A phenylalanine in a loop is the landmark of this site on the target, a Roadblock/LAMTOR2 domain-containing protein from a Candidatus Lokiarchaeota archaeon. An 80-residue minibinder lays its third and fourth helices against the ring. All structures and binding effects here are computed, with interfaces scored in prediction and nothing measured.

Target: MRDRLISHSQVSYFLNKVIQNFPNFAAGVVADKNGFPLASKITHNFPYREQDLALEAIADERNFIPSSQYVKVKRSLNQNGTIKLLLILHKPNQYVNGFKKLKNIIRRQILF

Starting binder: SEAEAEAKKLLREILKEAGMVGKITLESLRKLIEKKGFSGVLEALEKAGVTSPSDYEKVKDIMHEVLVEEFRKRKAKEAQ

Predicted structure:
């Protein structure tokens, strides 16, 4: 099971498909269970690094990125919870259809 | 540890074969990660043709130790 390579380009493509549904996108990461960032996208003025995003994605108690300023969207991408998505969105979040599309994208993907 | 040292040797050999870096030290790897990001190093390995899942995971393990060291240092500063 561990012999399959999940390439950076495949993960990056997946992340870009997710991002397209959130015009208020600020940053995002796909991370493994150990907090390693597999792919990320960060807008120019976002003040945190991809490793900070990846740690935030896997940690319940870490509030390094303030929720007062951003909407934080955390999702598991596979059944055993070893691959995590974090999206950071600018407030106010008015893009309700983005979440429905995110749910469908996660459900239909076969990469993870 | 011995496993960590072995992993660093493997990373140096892989990056040397890929033509990315002439010499790898832990500090050189840290600077490369700061420039390209952790995922950016994975992209570079992919473009250099690294296709062995075990080699890919070994490189991730080395870079993960860099990440853990950064978090340990940050946590120590926060305790002051």
């Amino acid at each position: 099971m561990r012999d399959r390579l999940i390439s950076h380009s495949q993960v990056s493509y997946f992340l870009n498909k997710v991002i397209q549904n959130f015009p208020n996108f600020a940053a995002g990461v796909v991370a493994d269970k150990n907090g390693f960032p597999l792919a990320s996208k960060i807008t120019h003025n976002f003040p945190y690094r991809e490793q900070d995003l990846a740690l935030e994605a896997i940690a319940d108690e870490r509030n390094f990125i303030p929720s007062s300023q951003y909407v934080k969207v955390k999702r598991s991408l596979n059944q055993n919870g070893t691959i995590k998505l974090l999206l950071i969105l600018h407030k106010p979040n008015q893009y309700v259809n983005g979440f429905k599309k995110l749910k469908n994208i996660i459900r239909r993907q076969i990469l993870f | 540890s011995e496993a960590e040292a072995e992993a660093k040797k493997l990373l140096r050999e892989i990056l040397k074969e890929a033509g990315m870096v002439g010499k790898i030290t832990l500090e050189s790897l840290r600077k490369l990660i700061e420039k390209k990001g952790f995922s950016g190093v994975l992209e570079a390995l992919e473009k250099a043709g690294v296709t062995s899942p075990s080699d890919y995971e070994k490189v991730k393990d080395i870079m993960h130790e860099v990440l853990v060291e950064e978090f340990r240092k940050r946590k120590a500063k926060e305790a002051q």

That ring, the target's F36, touches binder residues F38, L42, K60, M63 and L67, with polar contacts around the edges. Swaps are always in the binder, and each variant is compared with the incumbent, the best design so far, initially the starting one.

## Variant 1: E70N

E70, on helix 4, forms a salt bridge with target R49 and a hydrogen bond to Q51. The swap to asparagine is predicted to impair binding. No reliable pose emerges; a shorter, neutral side chain probably cannot replace the charge pair.

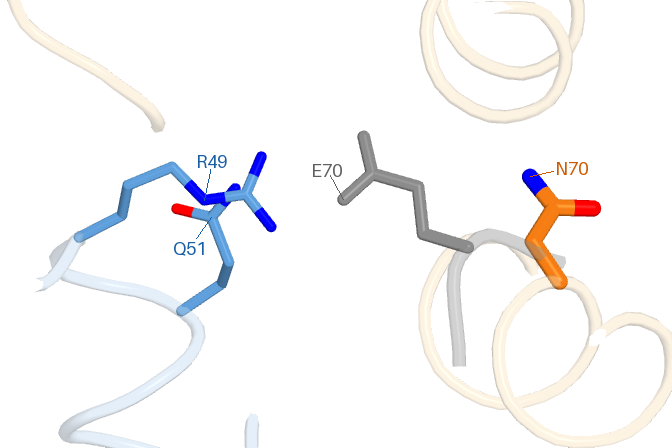
E70N near target R49 and Q51, overlaid on the earlier pose, with the old side chain gray, the new orange and target residues blue. Throughout, dashed lines are the polar contacts of just the one model drawn; the description keeps to bonds found in a majority of the models.

## Variant 2: E46H

On helix 3, E46 hydrogen-bonds to target S7 and S9 and to the backbone of H8 and S9. With histidine there, the variant is inferior by the score. Its placement is uncertain, plausibly because an imidazole cannot accept several hydrogen bonds as a carboxylate does.

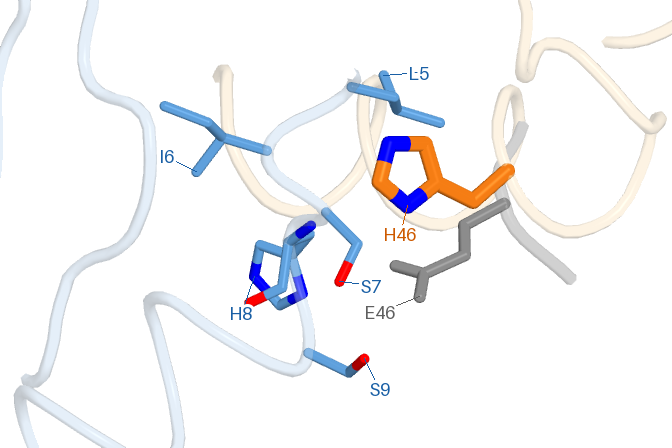
E46H near target S7, H8 and S9, overlaid on the earlier pose.

## Variant 3: L42P and E46K

L42 rests against target F36 and L38, one turn from E46 and its serine contacts. Together these swaps impair predicted binding. The pose is unresolved, and either could be responsible: proline disrupts helices, and lysine offers donors where acceptors were.

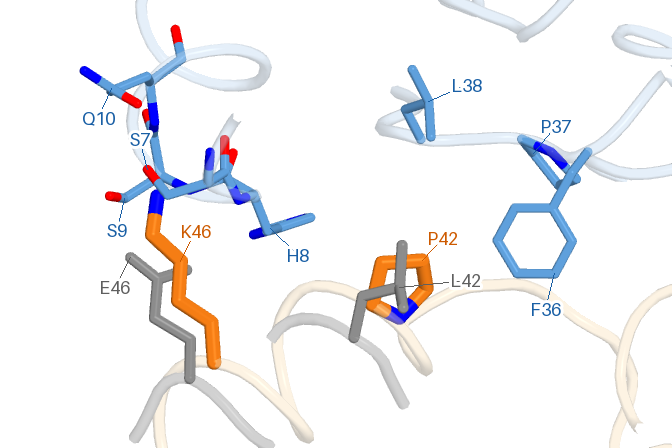
L42P and E46K near target S7, S9, F36 and L38, overlaid on the earlier pose.

## Variant 4: F38P and E46R

F38 lies against target F36, P37 and Q51, its backbone bonded to E50, while E46 holds the serine-rich stretch. By the score, this pair is inferior. No trustworthy pose remains, and losing the ring cannot be separated from reversing the charge.

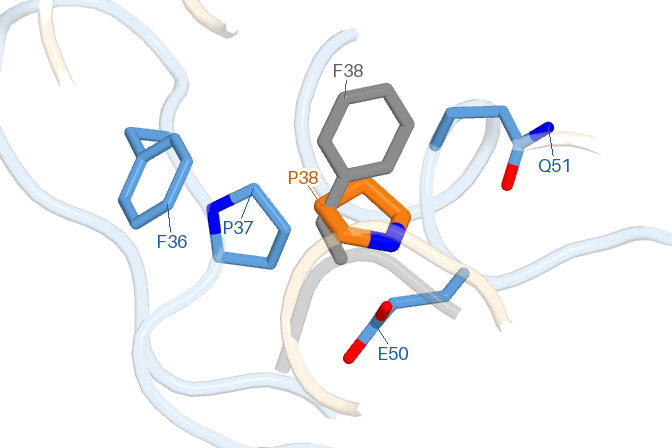
F38P with target F36, P37, E50 and Q51.

## Variant 5: L42F

Here only L42 changes, in its niche beside target F36 and L38. Phenylalanine is predicted to impair binding. The model cannot place the binder confidently, which suggests that shape matters here as well as hydrophobicity.

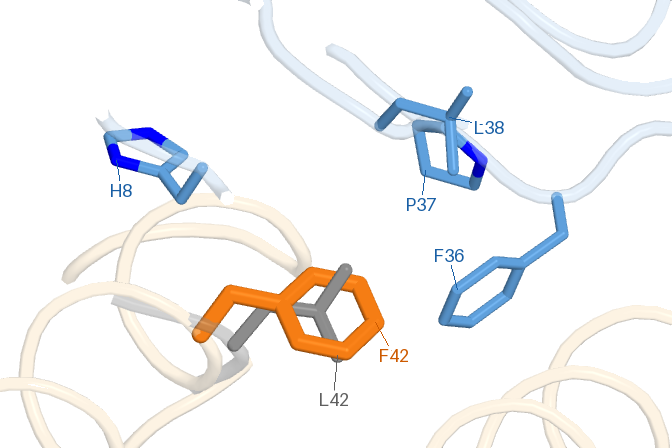
L42F with target H8, F36, P37 and L38.

## Variant 6: F38N and Y56F

F38 covers target F36 and P37, and Y56, on helix 4, leans on L5. The variant proves inferior by the score, with no dependable pose. Asparagine gives up much nonpolar surface, perhaps the larger change, but the missing hydroxyl at 56 could also matter.

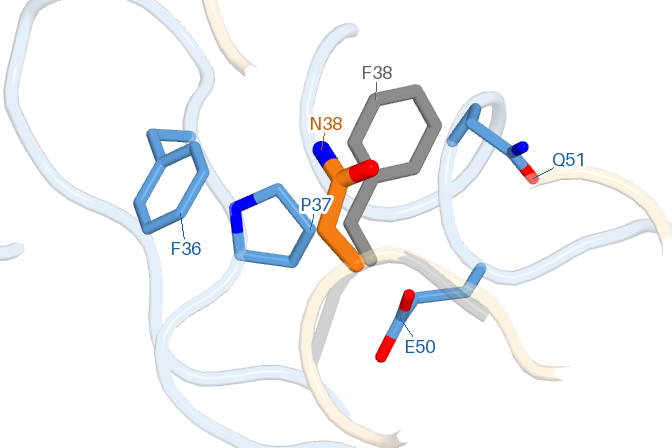
F38N with target F36, P37, E50 and Q51.

## Variant 7: F38Y and E46D

Both swaps are conservative, one at the ring touching target F36, P37 and Q51, the other at the carboxylate bonded to S7, H8 and S9. Their combination is predicted to impair binding and leaves the pose in doubt. Aspartate may fall short of its partners, though this pair alone cannot assign the cause.

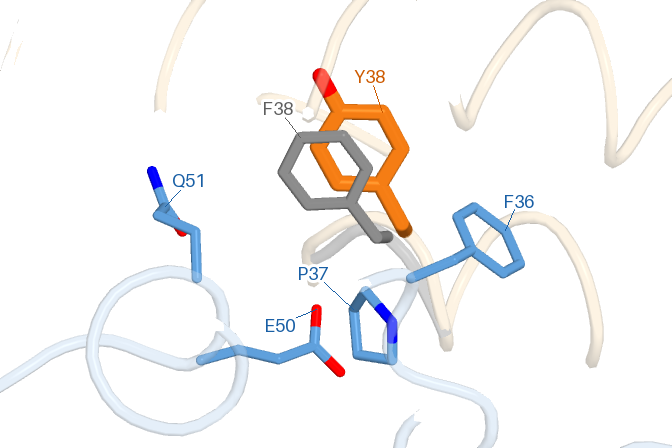
F38Y with target F36, P37, E50 and Q51.

## Variant 8: L42Q and R74M

L42 contacts target F36 and L38; R74 pairs with target D52 but also sits near the like-charged R49. The incumbent remains superior by the score. The variant docks without confidence, and any relief of repulsion may be outweighed by a lost salt bridge or a polar amide in a greasy patch.

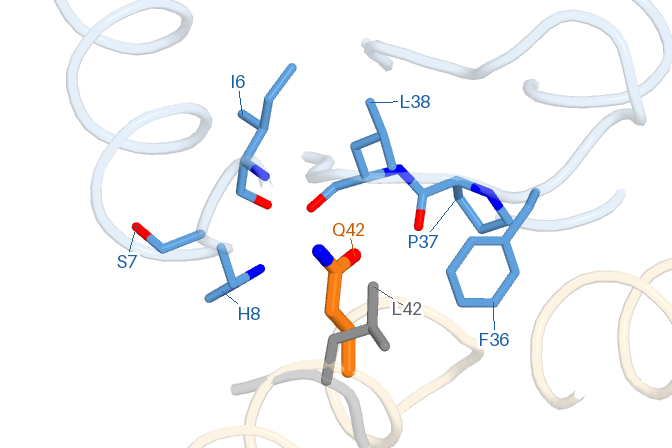
L42Q with target H8, F36, P37 and L38.

## Variant 9: H64F

The binder's H64 rests on target N34 and hydrogen-bonds to its backbone. Predicted binding is impaired by the swap. There is no firm pose to inspect, but phenylalanine cannot make that bond and may suit this polar loop poorly.

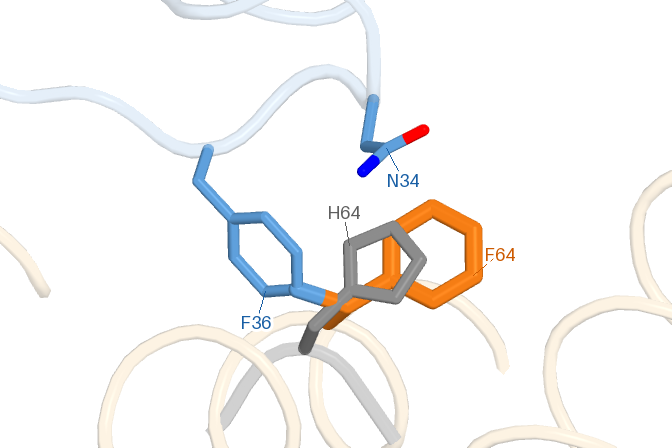
H64F with target N34 and F36.

## Variant 10: G37R and E43Y

G37, in the loop before helix 3, just grazes target E50, and E43 lies against H8. The score marks this variant as inferior. Its pose is unsettled; added bulk at either position, or the loss of glycine's flexibility, could be the reason.

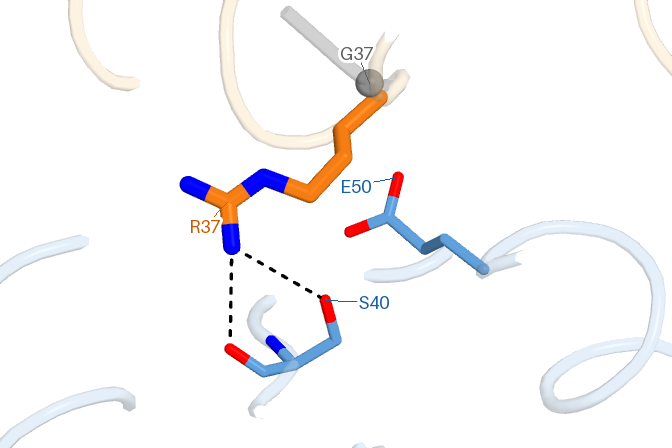
G37R with target S40 and E50.

## Variant 11: F38W and E43R

These swaps alter the ring on target F36, P37 and Q51 and the glutamate beside H8. They are predicted to impair binding, and no convincing pose results. Tryptophan may be too large, or arginine may be unwelcome next to the histidine.

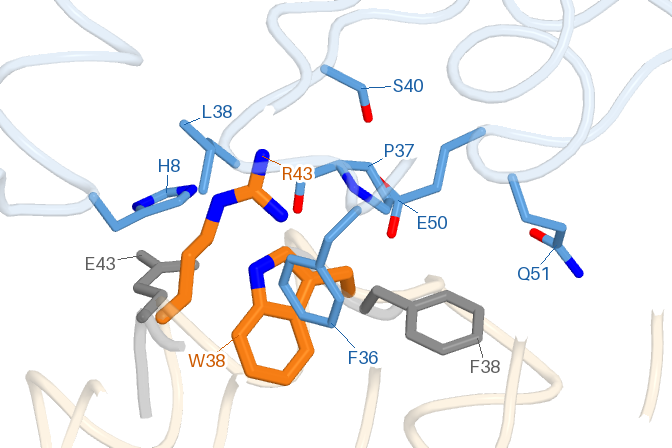
F38W and E43R near target H8, F36, P37 and Q51, overlaid on the earlier pose.

## Variant 12: T51I and K60V

T51 is a loop residue with no consistent target contact, whereas K60 pairs with target D32 and runs alongside F36. The result is inferior by the score, its pose uncertain. Valine has neither lysine's reach nor its charge, a likely cause, though T51I may contribute.

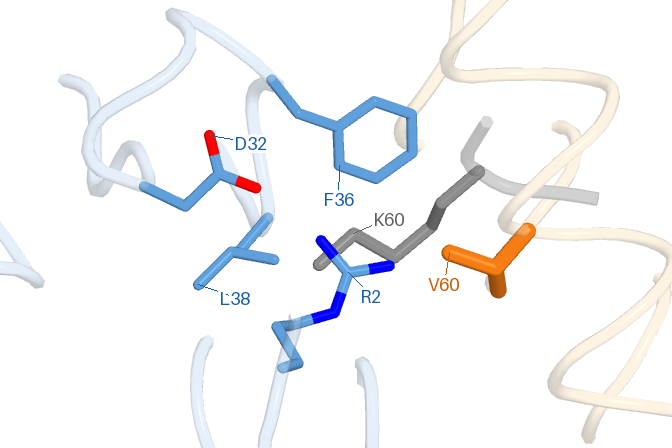
K60V with target D32, F36 and L38.

## Variant 13: Y56R and E70M

Y56 touches target L5, and E70 engages R49 and Q51. The prediction is for impaired binding. Again no reliable pose appears. As with E70N, the acid facing R49 is gone, although replacing the ring at 56 confounds the comparison.

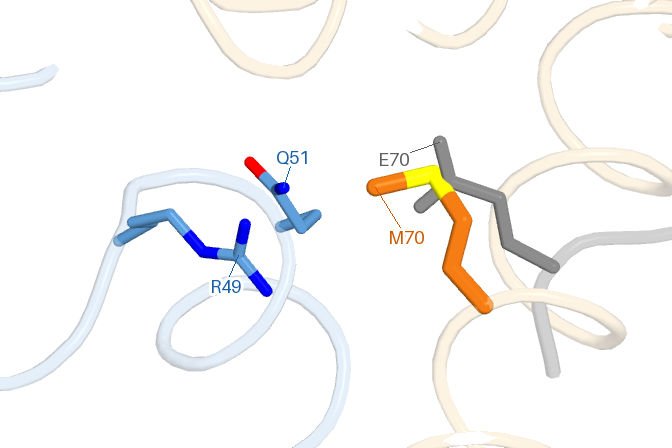
E70M with target R49 and Q51.

## Variant 14: E57Q and F71R

Both positions lie on helix 4, where E57 has no lasting target contact and F71 sits against target Q51 and L55. This variant is superior by the score and becomes the incumbent, carrying both swaps forward. R71 still touches L55 and now hydrogen-bonds to the backbone of N34 and G35, while Q57 stays clear of the target. Arginine plausibly helps by combining an aliphatic stem with a tip that donates to carbonyls, but neither swap is tested alone.

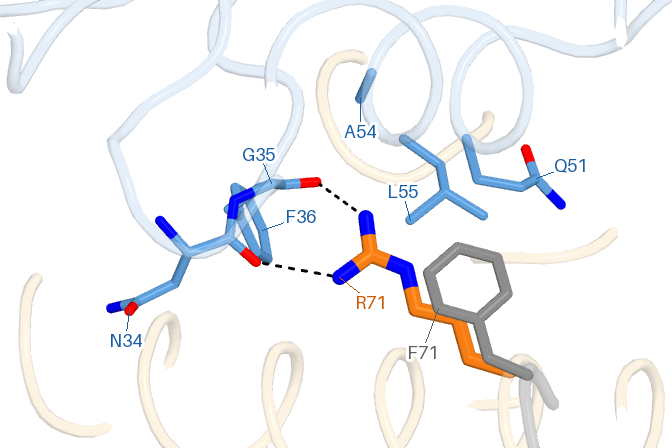
F71R with target N34, G35, Q51 and L55.

## Variant 15: G37A and E78Q

G37 only brushes target E50, and E78, near the end of helix 4, only brushes target F64. The pair is predicted to impair binding severely, and confidence in the pose is lost. Such faint contacts do not explain it. The loop may need glycine's backbone freedom, consistent with variant 10, but both variants carry a second swap.

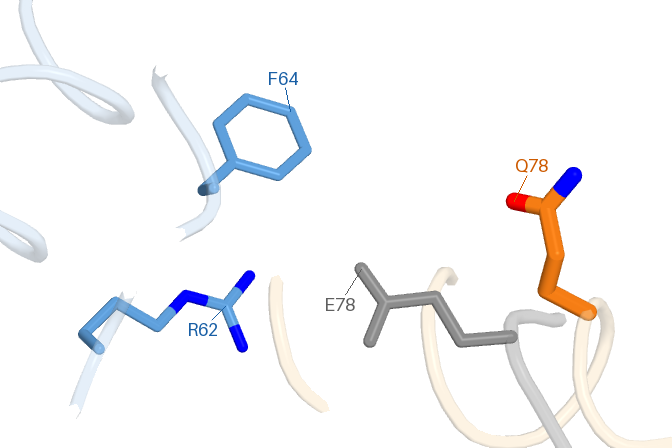
E78Q near target R62 and F64, overlaid on the earlier pose.

## Variant 16: F38Y

This time F38, with its contacts to target F36, P37, Q51 and E50, changes alone. Tyrosine is predicted to improve binding and joins Q57 and R71 in the new incumbent. Y38 keeps the same partners, so the contacts do not account for the gain. The result points toward E46D as the trouble in variant 7, although the background now differs.

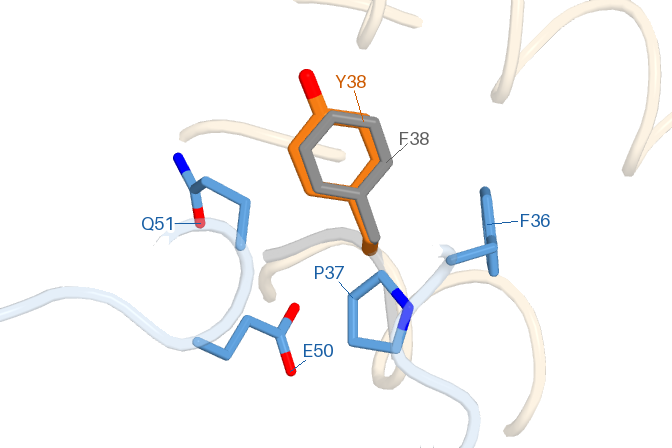
F38Y with target F36, P37, E50 and Q51.

## Variant 17: S54A and D55V

Neither S54 nor D55, early in helix 4, makes steady contact with the target. By the score the variant is far superior, and both swaps are kept. The new residues also stay off the target, but contacts shift elsewhere: R74 gains packing against target F64, H64 stops resting on N34, and R71 loses hydrogen bonds to the backbone of G35 and Q51, the latter present in the previous incumbent. The effect is presumably indirect, perhaps a change in how helix 4 sits, and cannot be credited to either swap alone.

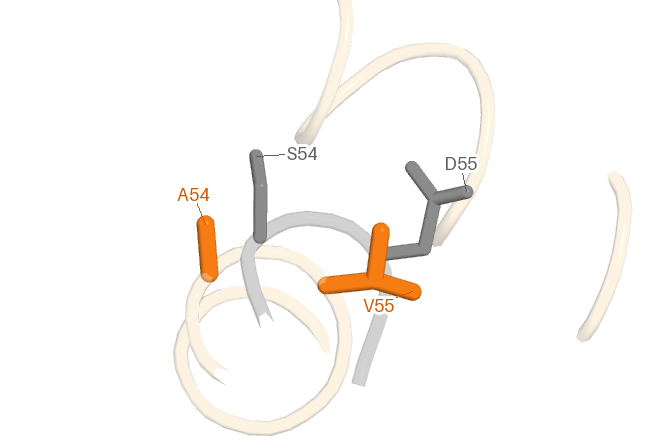
S54A and D55V, with no target residue close enough to be drawn.

## What the target asks of a binder

The best design is variant 17, which carries F38Y, S54A, D55V, E57Q and F71R. It is far superior to the start by the score, and its predicted interface is confident.

Final binder: SEAEAEAKKLLREILKEAGMVGKITLESLRKLIEKKGYSGVLEALEKAGVTSPAVYQKVKDIMHEVLVEERRKRKAKEAQ

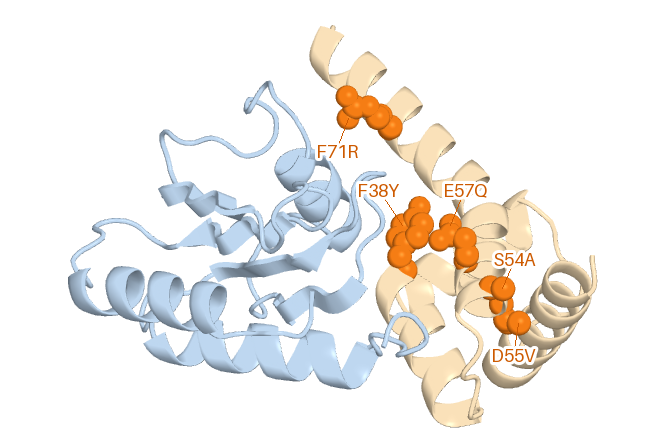
The final complex, with the target pale blue, the binder pale orange and side chains differing from the start as orange spheres.

The predictions favor surrounding target F36 with well-fitted side chains: tyrosine at binder position 38, leucine at 42, M63, L67 and the stem of K60. Around these they favor glutamate at 46 for target S7, H8 and S9, glutamate at 70 for R49, and lysine at 60 for D32. S39 bonds to target E50, E43 touches H8 and Y56 covers L5. Arginines at 71 and 74 end up against target L55, with R74 also reaching F64. Away from the interface, alanine and valine at 54 and 55 are favored as a pair.

The predictions argue against histidine at 46, asparagine at 70, and phenylalanine at 42 or 64, each tested alone. With less certainty, since the evidence comes from paired swaps, they also discourage shortening or reversing the charge of E46, removing the charge of K60, putting proline in helix 3, and replacing G37.